# Fitting an antibody to the copper chaperone CopZ

A small protein rich in charged and polar side chains poses an awkward chemical problem. Those groups are comfortable in water, and a binder that buries them must offer suitable partners in return. Here the target is the copper chaperone CopZ from Streptococcus, and the binder is an antibody Fv.

Target sequence: MDDSGYELIAQEGKTQTFAIEGMTCASCAQTIEKAVGKLSGVDKASVNLATEKMQVSYNPSAISVSDVTGAVSNSGYAAVLETTDTQDNSRAEKRDKKE

Starting binder: VH: QVQLQQSGPGLVKPSGTLSLTCAVSGASISSGDLWSWVRQSPGRGLEWIGGINRRGRTFYSPSLKSRVTMSVDQPKNQFSLHLTSVTAADTAVYYCAREEDFLQYWGQGTLVTVSS VL: DIQLTQSPSSLSVSVGDRVTITCRASQAIVYNLAWYQQKPGKAPKLLLYAVDTLASGVPSRFSGSGSGTDFTLTISSLQPEDFATYYCQHDSSGAFFGGGTKVEIK

The two are predicted to dock like this:
């Protein structure tokens, strides 16, 4: 829990994309979605086996990237925040605006 | 703006090979998460055929896996579908698509008829 | 593999009606369910993803809901441009589509 104000300033959800390692089947995707979706502060988690990626919508005042990657790790997989050059950061910001 | 433009013959003989190409404009093909093909039988629903992701890994529908090949031509900014040993059951409108948040960008569709 | 069953297969409605389309999955789906709209002669268009998230540019009269095996697309007040066929889709090990629901305007 942050110190005060709860989610007043972070009312806008943030969407982040993670690359998932070790995922080989549809049940793997559902397992990761459930583990991440249980986290307080996560609105939605969607995992795609073919793209090997997870998209997470969350309240950044309530939960951090490391909390998300930790939940994936505890499920037996690995998640890496999709971090790229400035142009890819612009793409991630553009995806957030599309919501 | 990302656009997908399909090309390829609309008529294929039984036992032949269906070949379609999708040209991508407005973005590099290397920037897409998954490049997919979907078909739709006349008057019926949609069927995902498969896709190729940015790491070059292919994913094919189990029912079509033995007959399907997909490839990317990065210099031409294109990706392609090949389906061998076609029958009348393969007659459909074929779509290419780019998947980021599911199948958000689609080509115009190509009706491919398999007929003697 | 997950099978998706849509109902109804078709319906005739008037402008202004509330429209509800159901998608039932053969196995529980947590989150990776999408809805598409397709008009005659055109490619499908993404409407919703992740069960209830509107795609960019989609009017707010469209909404999604559901969990487990039962999912719903709702159009709160049908407009003339909403005449189309609607498909649900699950995407985790490959894309699986429902059979479609044709919405006809009286």
């Amino acid at each position: 829990m942050d110190d005060s104000g709860y989610e007043l300033i972070a009312q806008e959800g943030k969407t982040q994309t993670f690359a998932i390692e070790g995922m080989t089947c549809a049940s793997c995707a559902q397992t990761i979605e459930k583990a991440v979706g249980k986290l307080s502060g996560v609105d939605k988690a969607s995992v795609n086996l073919a793209t090997e990626k997870m998209q997470v919508s969350y309240n950044p005042s309530a939960i951090s990237v490391s909390d998300v990657t930790g939940a994936v790790s505890n499920s037996g997989y690995a998640a890496v925040l999709e971090t790229t050059d400035t142009q890819d950061n612009s793409r991630a910001e553009k995806r957030d605006k599309k919501e | 703006q990302v656009q997908l433009q399909q090309s390829g013959p609309g008529l294929v003989k039984p036992s032949g090979t269906l070949s379609l190409t999708c040209a991508v404009s407005g973005a590099s093909i290397s920037s897409g998460d998954l490049w997919s093909w979907v078909r739709q039988s006349p008057g019926r629903g949609l069927e995902w055929i498969g896709g190729i992701n940015r790491r070059g890994r292919t994913f094919y529908s189990p029912s079509l896996k033995s007959r399907v090949t997909m490839s990317v031509d990065q210099p031409k900014n294109q990706f392609s579908l090949h389906l061998t040993s076609v029958t009348a059951a393969d007659t459909a409108v074929y779509y290419c698509a780019r998947e980021e948040d599911f199948l958000q960008y689609w080509g115009q569709g190509t009706l491919v008829t398999v007929s003697s | 593999d997950i099978q998706l069953t849509q109902s109804p297969s078709s319906l005739s409605v008037s402008v202004g009606d509330r429209v509800t389309i159901t998608c039932r999955a053969s196995q529980a789906i947590v989150y990776n369910l999408a809805w598409y709209q397709q008009k005659p002669g055109k490619a499908p268009k993404l409407l919703l993803y992740a069960v209830d998230t509107l795609a960019s540019g989609v009017p707010s009269r469209f909404s999604g809901s559901g969990s487990g095996t039962d999912f719903t697309l709702t159009i709160s007040s049908l407009q003339p441009e909403d005449f189309a066929t609607y498909y649900c889709q699950h995407d985790s090990s490959g894309a699986f589509f429902g059979g479609g629901t044709k919405v006809e305007i009286k």

All structures and binding effects here are predictions, drawn from assessing computer-generated interfaces rather than from measurement. H: and L: mark the binder's heavy and light chains, each numbered sequentially, and unprefixed residues belong to the target. Each mutant is compared with the parent sequence, the best design up to that point. The starting binder has no reliably modelled position on CopZ.

## CDR-H3 and the light-chain loops

Q: Would you expect H:F102->A, in CDR-H3, to destabilise the complex?

A: No, predicted stability stays about the same, and the parent sequence is kept. The alanine makes no lasting contact with the target. With no dependable starting pose, we cannot say what the phenylalanine was doing.

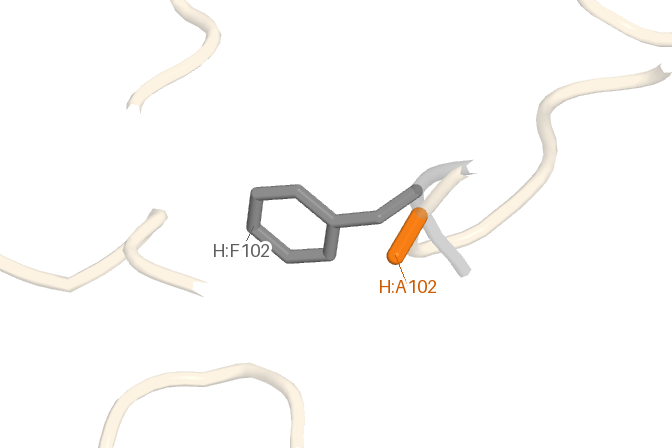
H:F102->A with the old binder overlaid on the new pose and no target residue near enough to draw; close-ups show old side chains gray, new ones orange and target residues blue. Only one of the repeated predictions is pictured each time, with dashes for its possible hydrogen bonds; the text follows the consensus of the predictions, so the two can differ.

Q: True or false: L:V30->S, in CDR-L1, would outperform the parent sequence in binding.

A: True, it is predicted to do better, and it becomes the parent sequence. The binder now takes up a defined pose, with the serine hydrogen-bonded to the backbone of target A45. A small polar side chain may suit this strand better than a branched, greasy one.

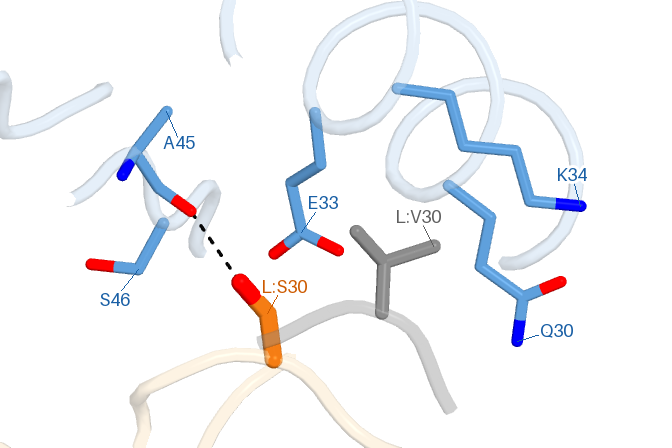
L:V30->S beside target Q30, E33, K34, A45 and S46.

Q: Is the mutant combining H:D101->N, H:L103->E, L:T53->N and L:D91->H a stronger binder or a weaker one?

A: A stronger one, by prediction, and all four replacements carry forward. The pose shifts, and H:101 trades its hydrogen bond to target Q55 for one to K53. In CDR-L2, L:T53 only grazed K44, whereas asparagine hydrogen-bonds to K44 and Q55. In CDR-L3, L:H91 keeps a hydrogen bond to N48 and packs against it, though the aspartate's backbone bond is gone. H:103 has no lasting contact either way.

Elsewhere, L:N32 gains a hydrogen bond to E33, while L:S30 loses its bond to A45 and L:S93 stops packing on L49. Amides can both donate and accept hydrogen bonds, which plausibly suits these polar strands, but no single replacement can claim the gain.

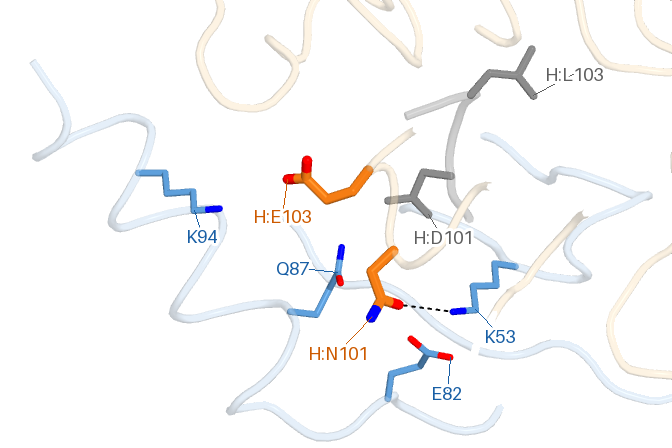
H:D101->N and H:L103->E near target K53, E82, Q87 and K94, with the old binder overlaid on the new pose.

## The heavy-chain loops and CDR-L2

Q: Can I order H:F59->K, in CDR-H2, without worrying about losing binding?

A: No, predicted binding drops sharply, so the parent sequence stays. The phenylalanine rests on L49 and A50, a hydrophobic patch in a target loop, and the lysine mutant has no dependable pose. A charged, flexible chain is probably a poor cover for that patch.

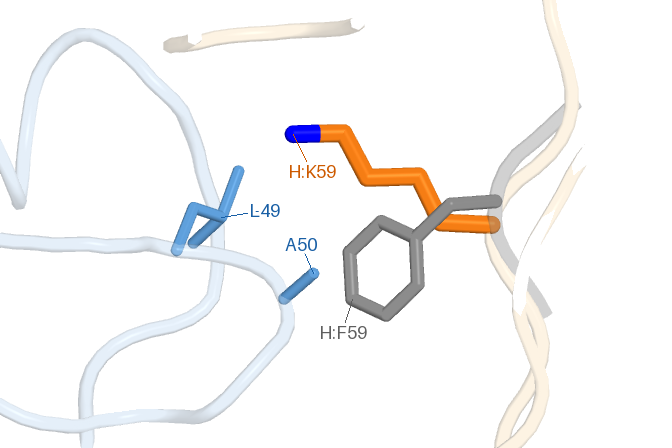
H:F59->K by target L49 and A50, with the mutant overlaid on the parent's pose.

Q: Is it true that H:F102->E, L:S30->I, L:L54->N and L:S56->N together leave binding unaffected?

A: No, binding is expected to drop, and the mutant is set aside. H:F102 packs against target Q55 and Q87, while glutamate only brushes Q55. L:30 goes from skimming E33 and A45 to packing on Q30, E33 and K34. Neither CDR-L2 position holds a contact before or after.

The pose moves: H:N53 and H:R57 engage E52 and L:Y31 packs on A45, but L:N32 loses hydrogen bonds to E33 and S46. The new contacts apparently fail to repay the lost ones.

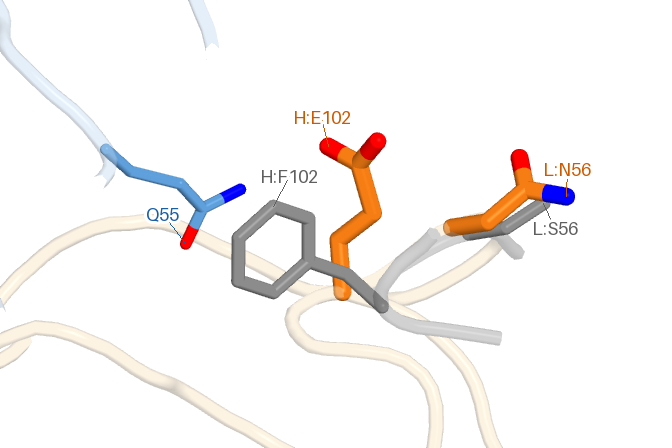
H:F102->E and L:S56->N with target Q55, the old binder overlaid on the new pose.

Q: Would you expect H:D33->Y, in CDR-H1, to destabilise the complex?

A: Yes, the modelled complex is much less stable, and the parent sequence stays. The aspartate packs on target T51 and forms a salt bridge with K53, whereas tyrosine merely brushes A50. The binder shifts, gaining a hydrogen bond from H:N53 to E52 but losing those from L:A50 and L:N53 to K44. The short acid seems to help position both chains.

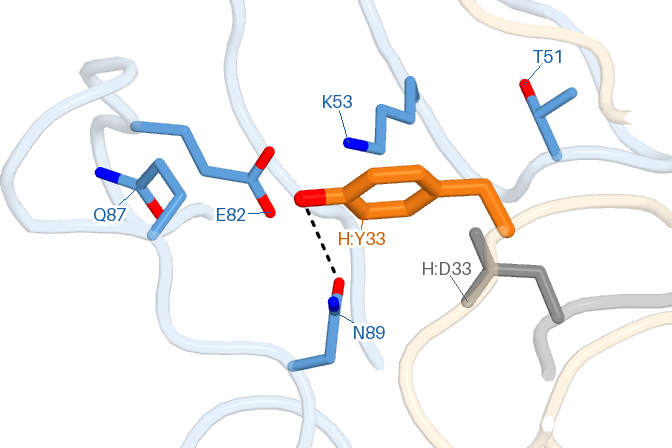
H:D33->Y among target T51, K53, E82, Q87 and N89.

Q: True or false: combining H:D33->E, H:R55->N, L:Y49->G and L:D52->Q would outperform the parent sequence.

A: False, it is predicted to fall far short and is discarded. No trustworthy pose remains. The replacements remove the charges behind two salt bridges, H:R55 with target E52 and L:D52 with K44, and the framework ring L:Y49 that lies against Q55. Glutamate keeps the charge facing K53 but lengthens its reach. Any of these could contribute.

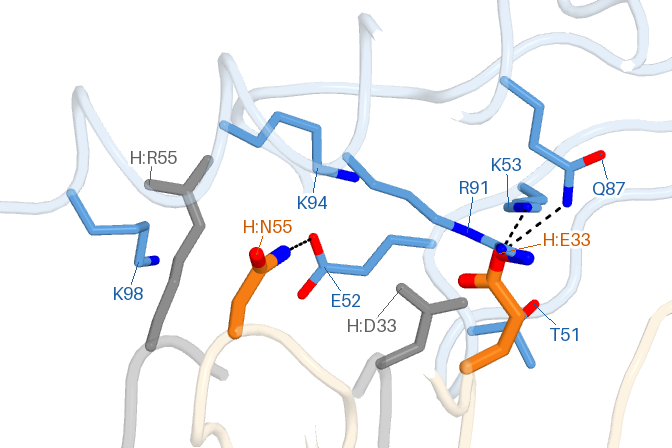
H:D33->E and H:R55->N with target T51, E52, K53, Q87, R91, K94 and K98.

Q: Which better describes the mutant with H:L34->G, H:R57->P, L:Y49->W and L:L54->F, a stronger binder or a weaker one?

A: A far weaker one in the model, with no settled pose, and it is dropped. In the parent, H:L34 packs on target A50 and T51, H:R57 packs on T24 and hydrogen-bonds to its backbone, and L:Y49 meets Q55. L:L54 has no stable contact. Glycine offers no side chain for packing, proline cannot donate that bond, and tryptophan needs more room, though their separate effects are unknown.

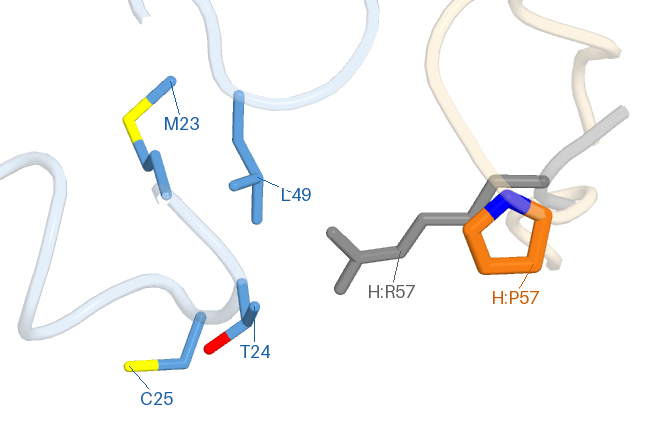
H:R57->P near target M23, T24, C25 and L49, with the mutant overlaid on the parent's pose.

Q: Can I order H:D33->E with L:Y31->F, L:N53->F and L:A55->N and count on keeping binding?

A: No, predicted binding falls steeply and the pose becomes uncertain, so the parent sequence stands. The acid facing target K53 is again lengthened. L:Y31, which packs on K44, loses its hydroxyl, and a phenyl ring at L:53 cannot reproduce the amide's hydrogen bonds to K44 and Q55. L:A55 has no lasting contact to lose. The blame cannot be divided among them.

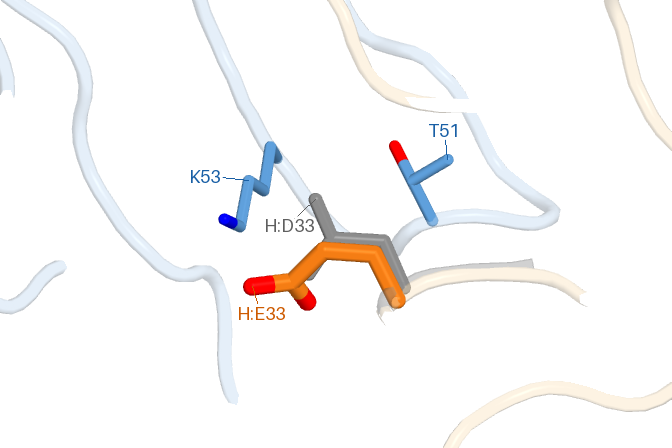
H:D33->E by target T51 and K53, with the mutant overlaid on the parent's pose.

Q: Is it true that H:D33->Q, L:Y31->W, L:D52->Y and L:N53->L together leave binding unchanged?

A: No, computed binding drops greatly, no reliable pose emerges, and none is kept. The acids paired with target K53 and K44 both become neutral, the ring against K44 grows, and leucine removes the hydrogen-bonding group at L:53. Leaving both lysines without a countercharge is a plausible cause.

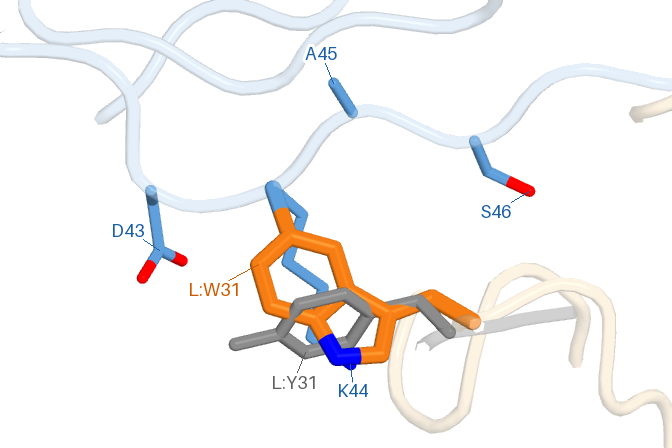
L:Y31->W beside target D43, K44, A45 and S46.

Q: Would you expect H:R54->S, in CDR-H2, to destabilise the complex?

A: Yes, the prediction is a large loss of stability, and the arginine stays. It sits near the like charge of target K53, so removing it might look helpful. Yet the pose shifts and serine only grazes A50. The contacts do not explain this result.

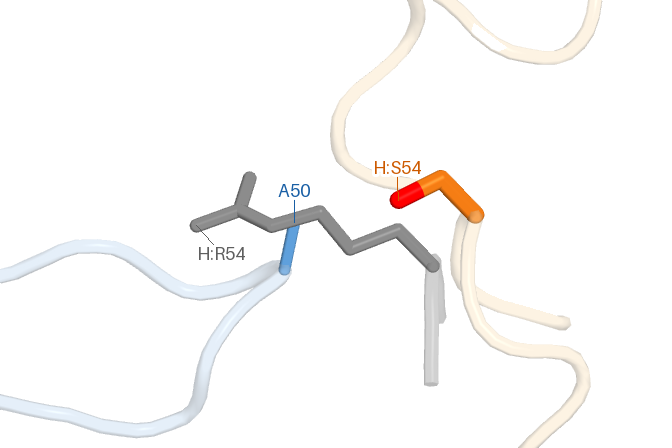
H:R54->S near target A50, with the old binder overlaid on the new pose.

## CDR-L1, CDR-L3 and CDR-H3

Q: True or false: L:S30->G would outperform the parent sequence.

A: True, by prediction, and it becomes the parent sequence. The serine by now only skims target E33 and A45, and glycine makes no lasting contact. Meanwhile H:F102 gains packing on T17. The benefit may be indirect, with a more flexible loop letting the binder settle differently.

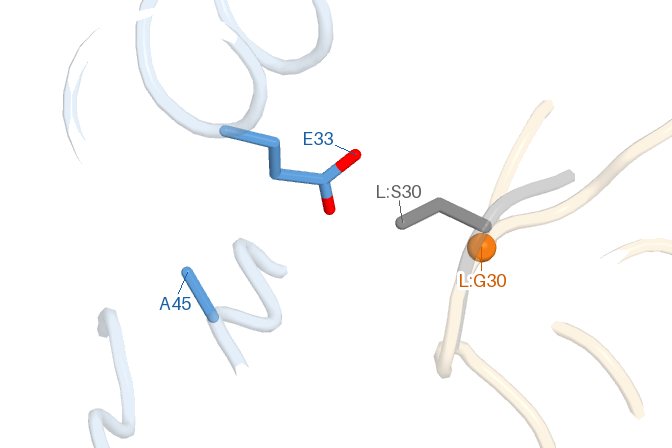
L:S30->G beside target E33 and A45.

Q: Do H:F102->Y, L:G30->S, L:S92->D and L:G94->L together give a stronger binder or a weaker one?

A: A stronger one, as modelled, and all four enter the parent sequence. The pose shifts. L:92, which only brushed target A26 and Q30, now makes a backbone-to-backbone hydrogen bond with L49. The restored L:S30 hydrogen-bonds to E33, a contact unavailable to glycine. H:Y102 lightly touches T17, E82 and T84, where phenylalanine packed on T17 and Q55. L:94 stays without steady contact.

H:N101 now packs on Q55, and L:N32 exchanges its bonds to E33 and S46 for one to the V47 backbone. L:Y31 loses its bond to the D43 backbone, and L:D52 nears that residue's like charge. Better backbone pairing may drive the gain, but no replacement is tested alone.

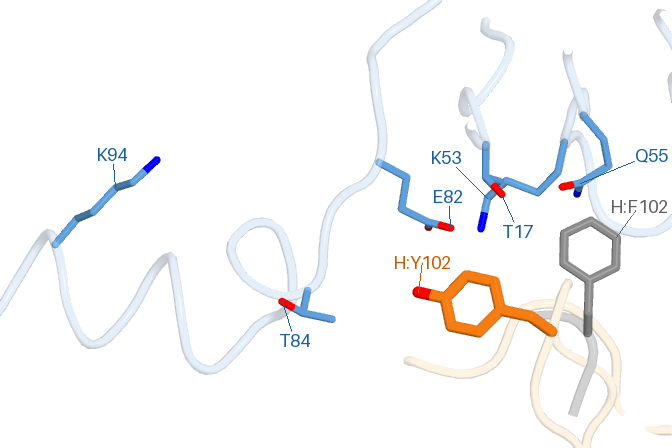
H:F102->Y among target T17, K53, Q55, E82, T84 and K94.

## Facing target K44, E52 and Q55

Q: Can I order L:V51->F, in CDR-L2, without risking binding?

A: No, binding is predicted to drop, and the valine stays. Phenylalanine packs on target K44, which valine only grazes, and the like-charge approach of L:D52 to D43 disappears. Both look favorable, so the contacts leave the loss unexplained.

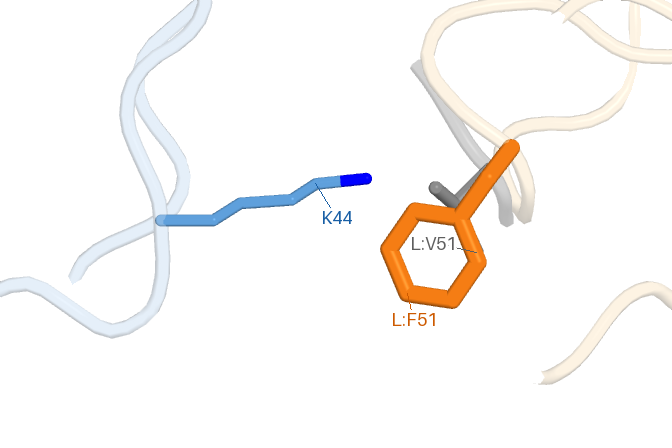
L:V51->F beside target K44.

Q: Is it true that H:R55->Y, in CDR-H2, leaves binding unaffected?

A: No, predicted binding falls a long way, and the arginine is kept. Both side chains pack on target E52, but only arginine forms a salt bridge with it. That points to charge pairing as the likely contribution here.

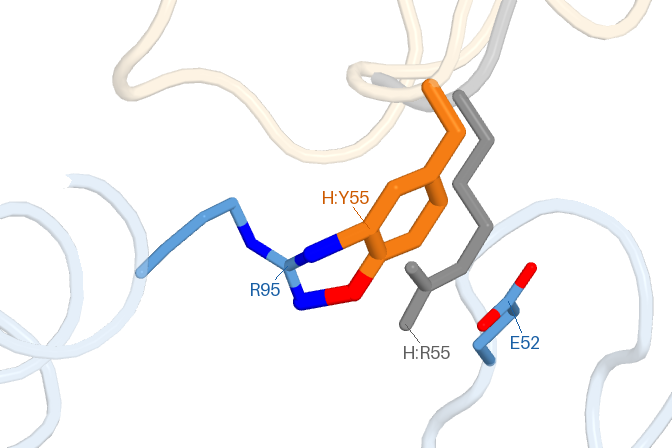
H:R55->Y with target E52 and R95.

Q: Would you expect H:S31->T, H:N101->F, L:Y49->Q and L:A50->P together to destabilise the complex?

A: No, predicted stability is about the same, and the parent sequence stays. H:F101 extends packing from target Q55 to T17 and K53, and L:P50 presses on K44, S46 and Q55, which alanine only skims. However, L:49 goes from packing on Q55 to brushing it, and H:31 loses its slight touch on D88.

L:N32 returns from V47 to E33 and S46, while the hydrogen bonds from L:S30 to E33 and L:N53 to T15 vanish. Gains and losses appear to cancel.

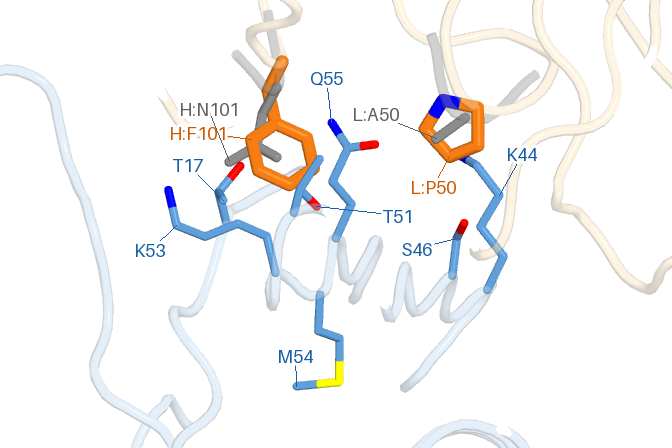
H:N101->F and L:A50->P with target T17, K44, S46, T51, K53, M54 and Q55.

## What CopZ asks of a binder

The best design carries H:D101->N, H:F102->Y, H:L103->E, L:V30->S, L:T53->N, L:D91->H, L:S92->D and L:G94->L. It is predicted to bind far better than the starting binder, with a confidently modelled interface.

Its sequence: VH: QVQLQQSGPGLVKPSGTLSLTCAVSGASISSGDLWSWVRQSPGRGLEWIGGINRRGRTFYSPSLKSRVTMSVDQPKNQFSLHLTSVTAADTAVYYCAREENYEQYWGQGTLVTVSS VL: DIQLTQSPSSLSVSVGDRVTITCRASQAISYNLAWYQQKPGKAPKLLLYAVDNLASGVPSRFSGSGSGTDFTLTISSLQPEDFATYYCQHHDSLAFFGGGTKVEIK

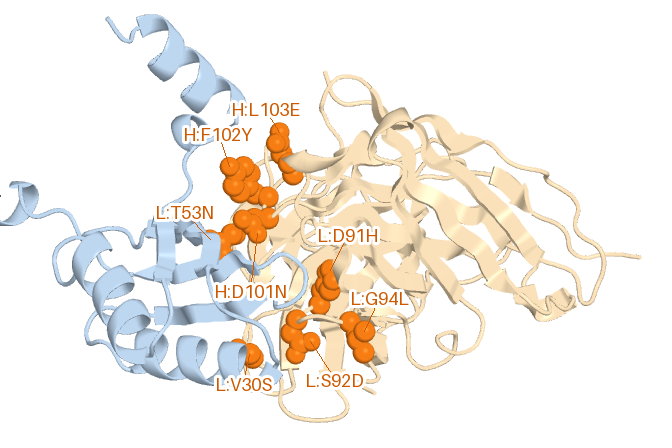
The whole final complex, with the target pale blue, the binder pale orange and side chains that differ from the start as orange spheres.

The predictions favor matched charges around a small hydrophobic patch. Single replacements support aspartate at H:33 for target K53, arginine at H:55 for E52, and phenylalanine at H:59 over L49 and A50. They also favor keeping H:R54, for reasons that remain unclear.

The evidence is less direct for H:L34 on A50 and T51, L:D52 and L:Y31 at K44, and H:N101 and L:Y49 at Q55, where some substitution appears tolerable. Polar groups complete the modelled interface. L:N53 bonds to T15, while L:N32, H:N53 and H:R57 reach the backbone of V47, A50 and T24. The backbone of L:H91 and L:D92 meets N48 and L49. At L:30, near E33, the predictions prefer a small residue, serine or glycine depending on its surroundings.

They argue against trading salt bridges for aromatic rings, putting a charge on the hydrophobic patch, and adding bulk at L:51 merely to gain contact.